A nanobody against a bacterial AraC-family transcriptional regulator

The starting design was a 118-residue nanobody that lay across a largely helical surface of a bacterial AraC-family transcriptional regulator, using all three CDRs and part of its framework. All structures and binding changes described here were computed, and none was confirmed by measurement.

Target sequence: MPRLAERVGLSARHFARLFVSETGVTPAVWVETSRVEAARGLLETSAHAPKQVATRCGFADVNVLRRAFSRHVGITPSEYRKRFRGEA

Starting nanobody: EVQLQESGGGLVQAGGSLRLSCAASGSDFIIINAGWYRQAPGKQREVVAVIGYGGTAKYVDSVKGRFTISRDNAKNTVYLQMNSLKPEDTAVYYCNVETGGDGVSGEWGKGTLVTVSS

Numbering runs sequentially along each chain, with no antibody scheme. In CDR1, Asp28 formed a salt bridge with target Arg56, and Ile32 rested against target Ser34, Arg35 and Cys57. CDR2 reached from target Phe19, Thr23 and Trp30 across to Glu37 and Ala38. In CDR3, Glu98 paired with target Arg35, while framework residues met target Arg7, Val8 and Glu22. Each round was built on and compared with the best design so far, the parent sequence.

Round 1. Following the replacements of asparagine 33 to tryptophan in CDR1 and valine 104 to aspartate in CDR3, the target was predicted to be bound better. Asn33 had only grazed the surface, whereas the indole lay against target Leu4, Trp30 and Ser34. Val104 had no steady partner, but Asp104 formed salt bridges with target Arg3 and Arg7. Either added burial or charge pairing could explain the gain, and both replacements were carried forward.

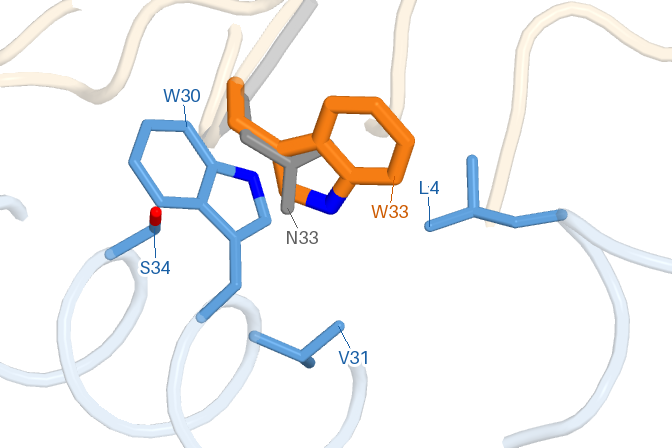
Asparagine 33 to tryptophan, with the old side chain gray, the new one orange, and target Leu4, Trp30, Val31 and Ser34 blue. In every panel, a dashed line is a polar contact in that particular model; a bond that most other predictions lack is treated as absent in the text.

Round 2. The predicted effect of tryptophan 33 to tyrosine was to weaken binding. Tyrosine kept target Leu4, Trp30 and Ser34 and even added Val31, so the contacts did not explain the loss. Perhaps the broader indole filled this nonpolar patch better. Trp33 stayed.

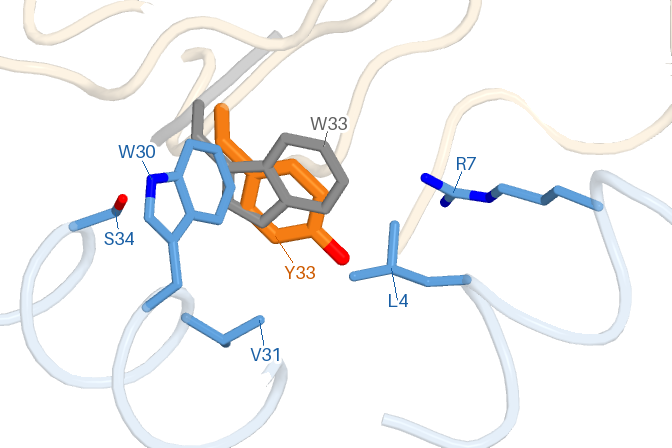
Tryptophan 33 to tyrosine among target Leu4, Arg7, Trp30, Val31 and Ser34.

Round 3. With valine 50 to alanine in CDR2 and glycine 106 to methionine in CDR3, the variant's modelled affinity sank below that of the parent sequence. Ala50 still met target Phe19 and Trp30, though with less hydrocarbon to offer those rings. Met106 reached target Ala12, while the binder's Asp104 lost its bridge to target Arg3. Either replacement could have been responsible, and neither was kept.

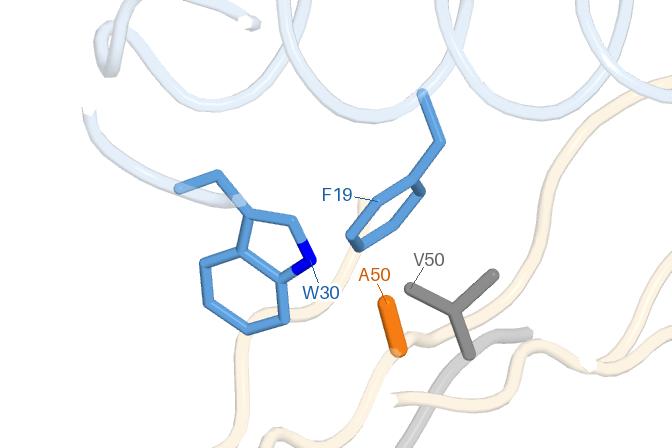
Valine 50 to alanine beside target Phe19 and Trp30.

Round 4. The computation for glutamate 98 to arginine and glycine 106 to asparagine, both in CDR3, gave much weaker binding. The nanobody could no longer be placed reliably, leaving no new contacts to read. Glu98 had paired with target Arg35, so repulsion between arginines was a plausible cause, though it was not isolated. Both were discarded.

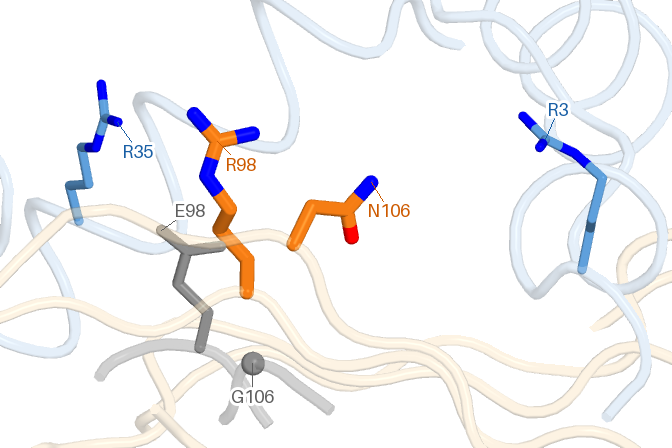
Glutamate 98 to arginine and glycine 106 to asparagine, with target Arg3 and Arg35.

Round 5. After lysine 58 to phenylalanine in CDR2, the nanobody was expected to bind more tightly. Lysine had lain against target Thr23 and Trp30. The pose now shifted, and the ring settled among target Phe15, Leu18, Phe19, Glu22 and Thr23, a largely hydrophobic patch that presumably suited an uncharged aromatic. In the new pose, target Ser34 lost contact with the binder's Trp33 but gained packing and a backbone hydrogen bond from its Tyr53. Phe58 joined the parent sequence.

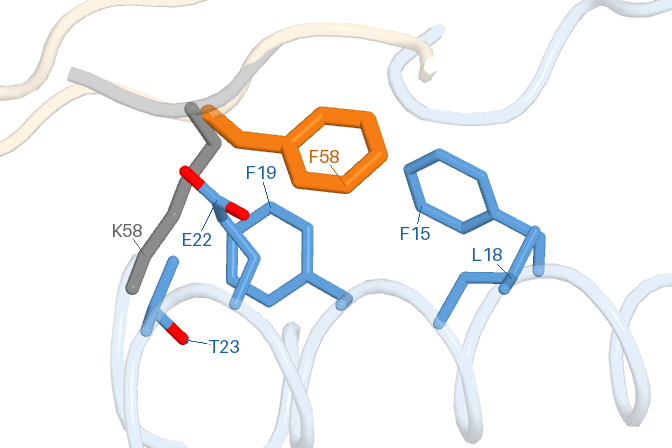
Lysine 58 to phenylalanine, the old binder laid onto the new pose, with target Phe15, Leu18, Phe19, Glu22 and Thr23.

Round 6. Following aspartate 28 to phenylalanine in CDR1 and tyrosine 53 to tryptophan in CDR2, the target was predicted to be held less well. Phe28 still touched target Arg56 but could not form the salt bridge. Trp53 merely reproduced tyrosine's contacts with target Ser34, Glu37 and Ala38, and the binder's Thr56 lost its backbone hydrogen bond to target Trp30. The pair seemed to give up polar interactions for little return, and was dropped.

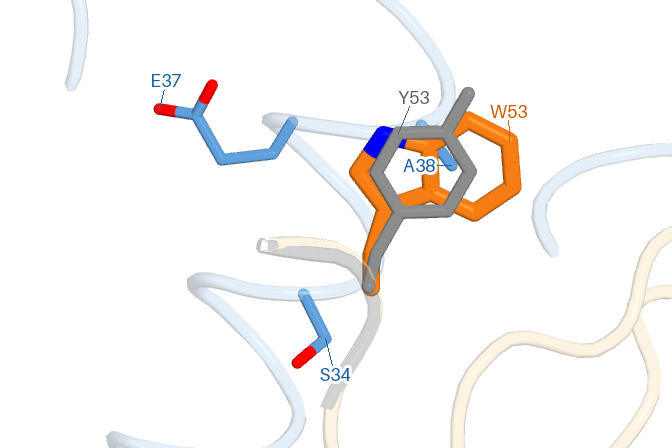
Tyrosine 53 to tryptophan against target Ser34, Glu37 and Ala38.

Round 7. What isoleucine 32 to asparagine in CDR1 and glycine 100 to serine in CDR3 did to computed binding was weaken it greatly. Asn32 made hydrogen bonds at target Ser34 and Cys57, but gave up isoleucine's packing against the former. Ser100, like glycine, hardly engaged the target. Burying an amide may have cost more in desolvation than those bonds repaid, although serine could have contributed. Neither was retained.

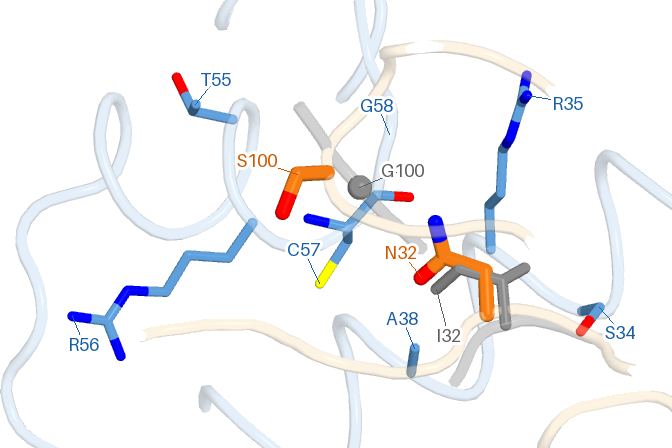
Isoleucine 32 to asparagine and glycine 100 to serine, near target Ser34, Arg35, Ala38 and Thr55 through Gly58.

Round 8. The predicted affinity of the aspartate 28 to glutamate variant stayed about level with that of the parent sequence. Both acids leaned on target Arg56 and formed a salt bridge with it, suggesting that the flexible arginine accommodated either length. Asp28 remained.

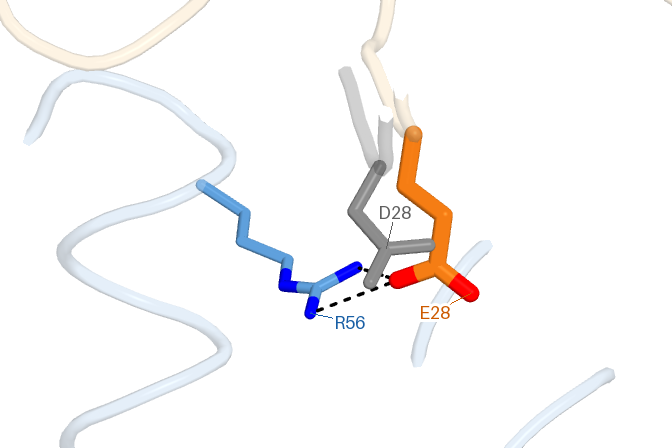
Aspartate 28 to glutamate beside target Arg56.

Round 9. For glycine 100 to proline and glycine 106 to threonine, the computed result was tighter binding. Where Gly100 had skimmed the surface, proline sat against target Arg56, Cys57 and Gly58, at the end of a helix. Thr106 only brushed target Arg7, and the backbone hydrogen bond from binder Gly101 to target Thr55 disappeared. Proline's packing was the more visible gain, but replacing either glycine might have stiffened CDR3 usefully. Both were carried forward.

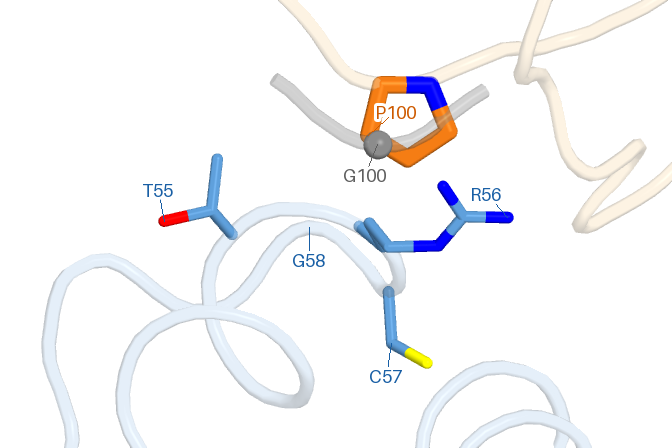
Glycine 100 to proline alongside target Thr55, Arg56, Cys57 and Gly58.

Round 10. After tyrosine 53 to histidine and proline 100 to glycine, the nanobody was predicted to bind more loosely. Histidine kept tyrosine's partners with a smaller, more polar ring, while glycine surrendered the packing at target Arg56 through Gly58. The bridge from binder Glu98 to target Arg35 also went. Any of these changes might have mattered, and the parent sequence stood.

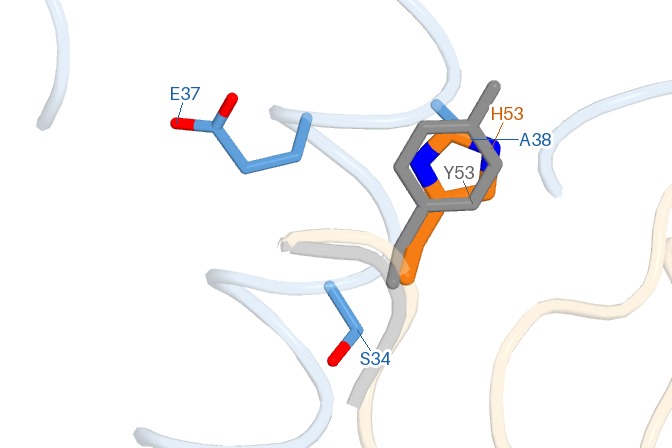
Tyrosine 53 to histidine with target Ser34, Glu37 and Ala38.

Round 11. Following two reversions, phenylalanine 58 to lysine and proline 100 to glycine, the target was bound less well in the model. The pose shifted, with Lys58 lying on target Trp30, away from the patch around Phe15, and Gly100 made only glancing contact. Losing nonpolar packing at both sites probably accounted for the result. Neither reversion was kept.

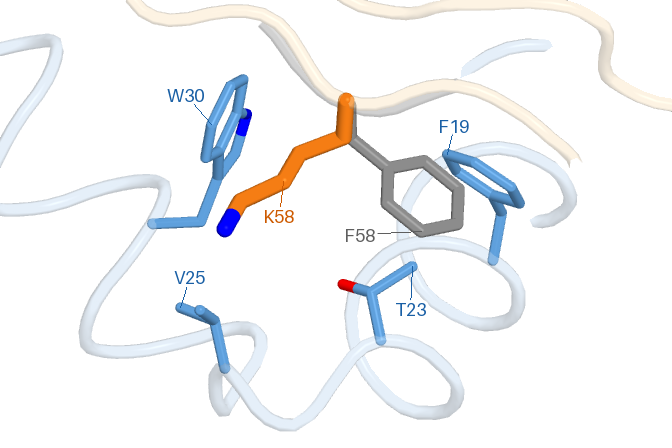
Phenylalanine 58 to lysine, the old binder laid onto the new pose, with target Phe19, Thr23, Val25 and Trp30.

Round 12. The effect of isoleucine 32 to threonine alone was to weaken predicted binding. Threonine retained target Arg35 and Cys57 but not Ser34, which also lost its backbone hydrogen bond from binder Tyr53. Both side chains are beta-branched, so isoleucine's greater size and hydrophobicity were probably what counted. Ile32 stayed.

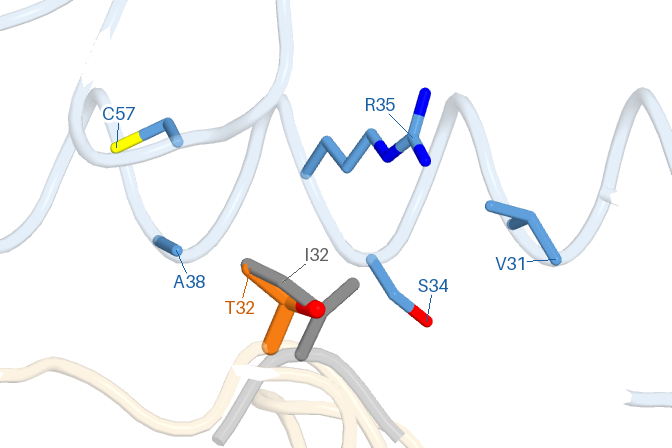
Isoleucine 32 to threonine among target Val31, Ser34, Arg35, Ala38 and Cys57.

Round 13. With phenylalanine 58 to lysine by itself, expected affinity fell below that of the parent sequence. The pose moved again, and the side chain traded target Phe15, Leu18, Phe19 and Glu22 for Thr23 and Trp30. Binder Tyr53 also let go of target Ser34. This mirrored round 5 and suggested that the ring helped seat the whole nanobody. Phe58 was retained.

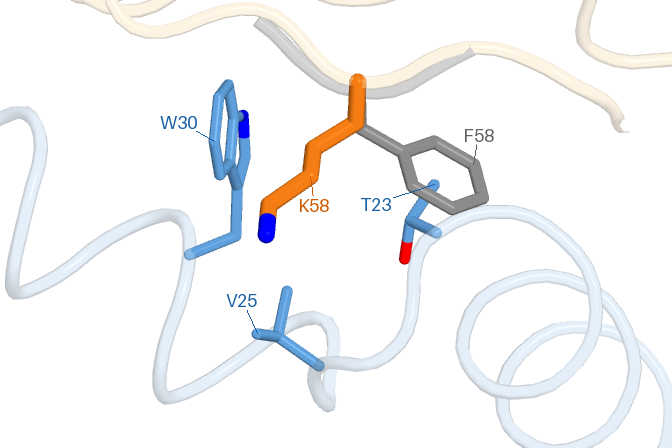
Phenylalanine 58 to lysine, the old binder overlaid on the new pose, near target Thr23, Val25 and Trp30.

Round 14. The computation for tyrosine 53 to histidine with asparagine 96 to phenylalanine, in CDR3, gave weaker binding. Asn96 had hydrogen-bonded to target Arg7, which the phenyl ring scarcely touched. His53 preserved the local contacts, but binder Glu98 again lost its bridge to target Arg35. The missing polar interactions offered a likely explanation without singling out either replacement. Both were dropped.

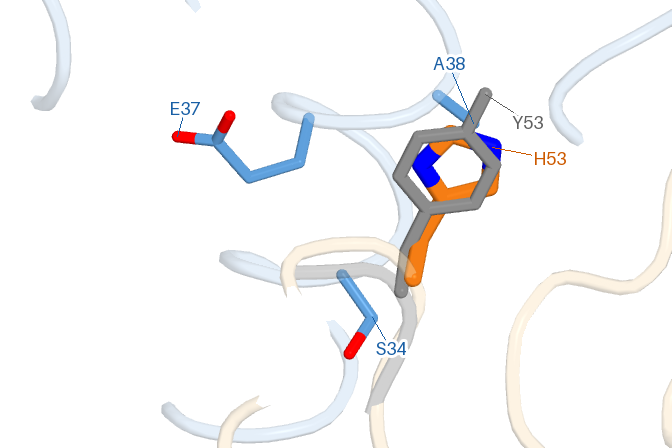
Tyrosine 53 to histidine facing target Ser34, Glu37 and Ala38.

Round 15. After tyrosine 53 to histidine and phenylalanine 58 to lysine, the nanobody was expected to bind far more loosely. In a shifted pose, Lys58 left the hydrophobic patch, His53 lacked contact with target Ser34, and framework Lys64 lost its salt bridge to target Glu22. The fall exceeded that for lysine alone, suggesting that histidine carried its own cost, at least in this setting. The pair was rejected.

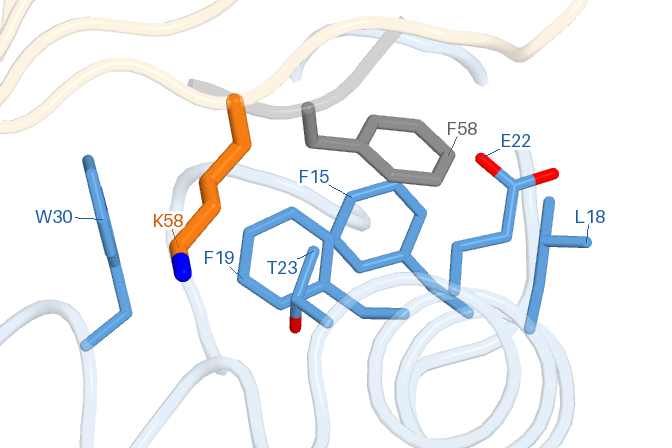
Phenylalanine 58 to lysine with target Phe15, Leu18, Phe19, Glu22, Thr23 and Trp30.

Round 16. Following valine 50 to glutamate and tyrosine 53 to glycine, the target was predicted to be bound much less well. No dependable pose emerged. Judging from the parent sequence's structure, a charge would have faced target Trp30 while the ring covering target Glu37 and Ala38 vanished. Either could have unseated CDR2, and neither was kept.

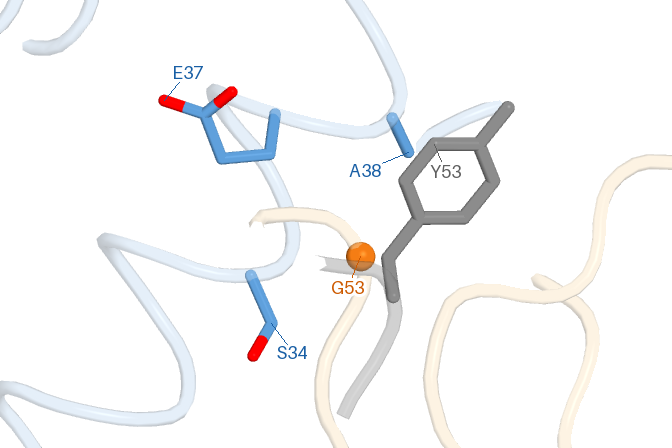
Tyrosine 53 to glycine with target Ser34, Glu37 and Ala38.

Round 17. Together, isoleucine 32 to threonine and tryptophan 33 to glycine weakened computed binding severely. The complex was too uncertain for contacts to be assigned. Threonine alone had been less damaging, so removing the indole from target Leu4 and Trp30, perhaps also loosening CDR1, probably added substantially to the loss. The parent sequence was unchanged.

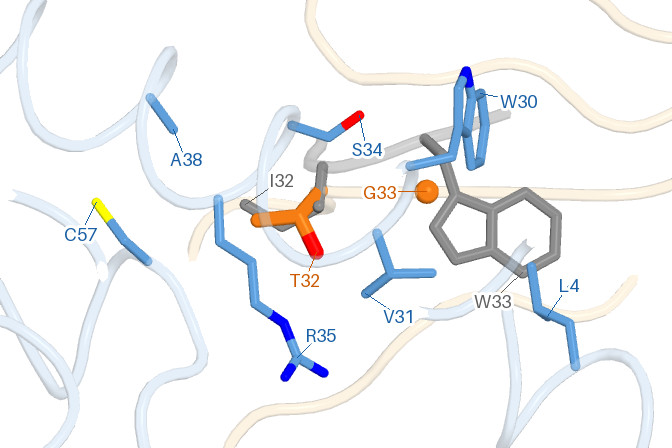
Isoleucine 32 to threonine and tryptophan 33 to glycine, with target residues including Leu4, Trp30, Ser34, Arg35 and Cys57.

Round 18. For glycine 54 to proline in CDR2, predicted affinity dropped below that of the parent sequence. Glycine had no steady contact, and proline gained one with target Glu37, but nearby binder Thr56 lost its backbone hydrogen bond to target Trp30. Proline's restricted backbone may have distorted the loop. Gly54 remained.

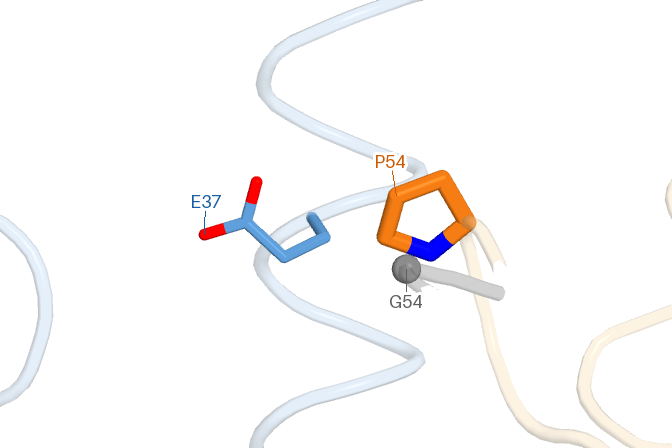
Glycine 54 to proline beside target Glu37.

Round 19. For tyrosine 53 to glycine and phenylalanine 58 to tyrosine, the computed outcome was weaker binding. Gly53 kept the backbone hydrogen bond to target Ser34 but none of the ring's packing. Tyr58 stayed on its patch, exchanging target Leu18 for Thr23, and binder Glu98 lost its salt bridge. The missing ring was a plausible cause, though the added hydroxyl was never tested alone. Neither was adopted.

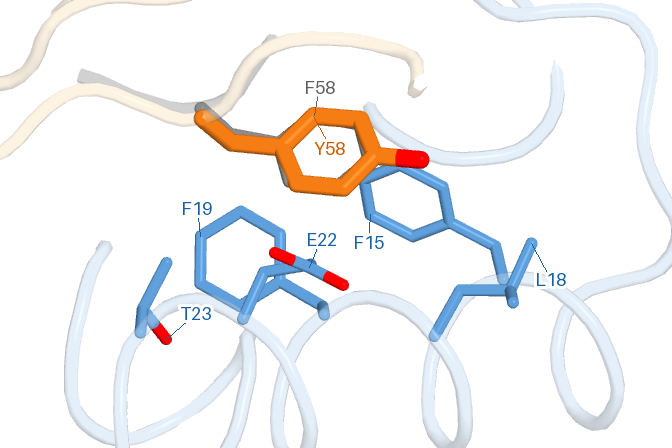
Phenylalanine 58 to tyrosine among target Phe15, Leu18, Phe19, Glu22 and Thr23.

The best design was the one from round 9, carrying Trp33, Phe58, Pro100, Asp104 and Thr106. It was predicted to bind far better than the starting nanobody, with a confidently modelled interface.

Final nanobody: EVQLQESGGGLVQAGGSLRLSCAASGSDFIIIWAGWYRQAPGKQREVVAVIGYGGTAFYVDSVKGRFTISRDNAKNTVYLQMNSLKPEDTAVYYCNVETPGDGDSTEWGKGTLVTVSS

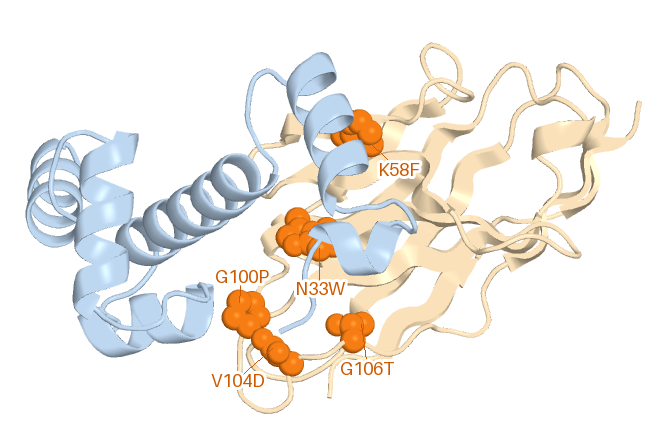
The whole final complex, with the target pale blue, the binder pale orange and the side chains that differ from the start as orange spheres.

The predictions favored a binder built around nonpolar packing: Phe58 on target Phe15, Leu18 and Phe19, Trp33 on target Leu4 and Trp30, and Ile32 on target Ser34, Arg35 and Cys57. Single replacements supported each of these. Paired replacements gave less direct support to Tyr53 over target Glu37 and Ala38, Val50 against target Trp30, and Pro100 at the helix end, which was gained together with Thr106.

Around that core, the favored designs met the target's arginines with acidic or polar side chains: either acid at binder position 28 for Arg56, glutamate at 98 for Arg35, and asparagine at 96 for Arg7. Asp104 was less certain, since its early salt bridges were not among the final contacts. The predictions argued against lysine at 58, proline at 54, and smaller or more polar residues at 32 and 33. More tentatively, they also disfavored a charge at 50, a positive residue at 98, and giving up the tyrosine at 53.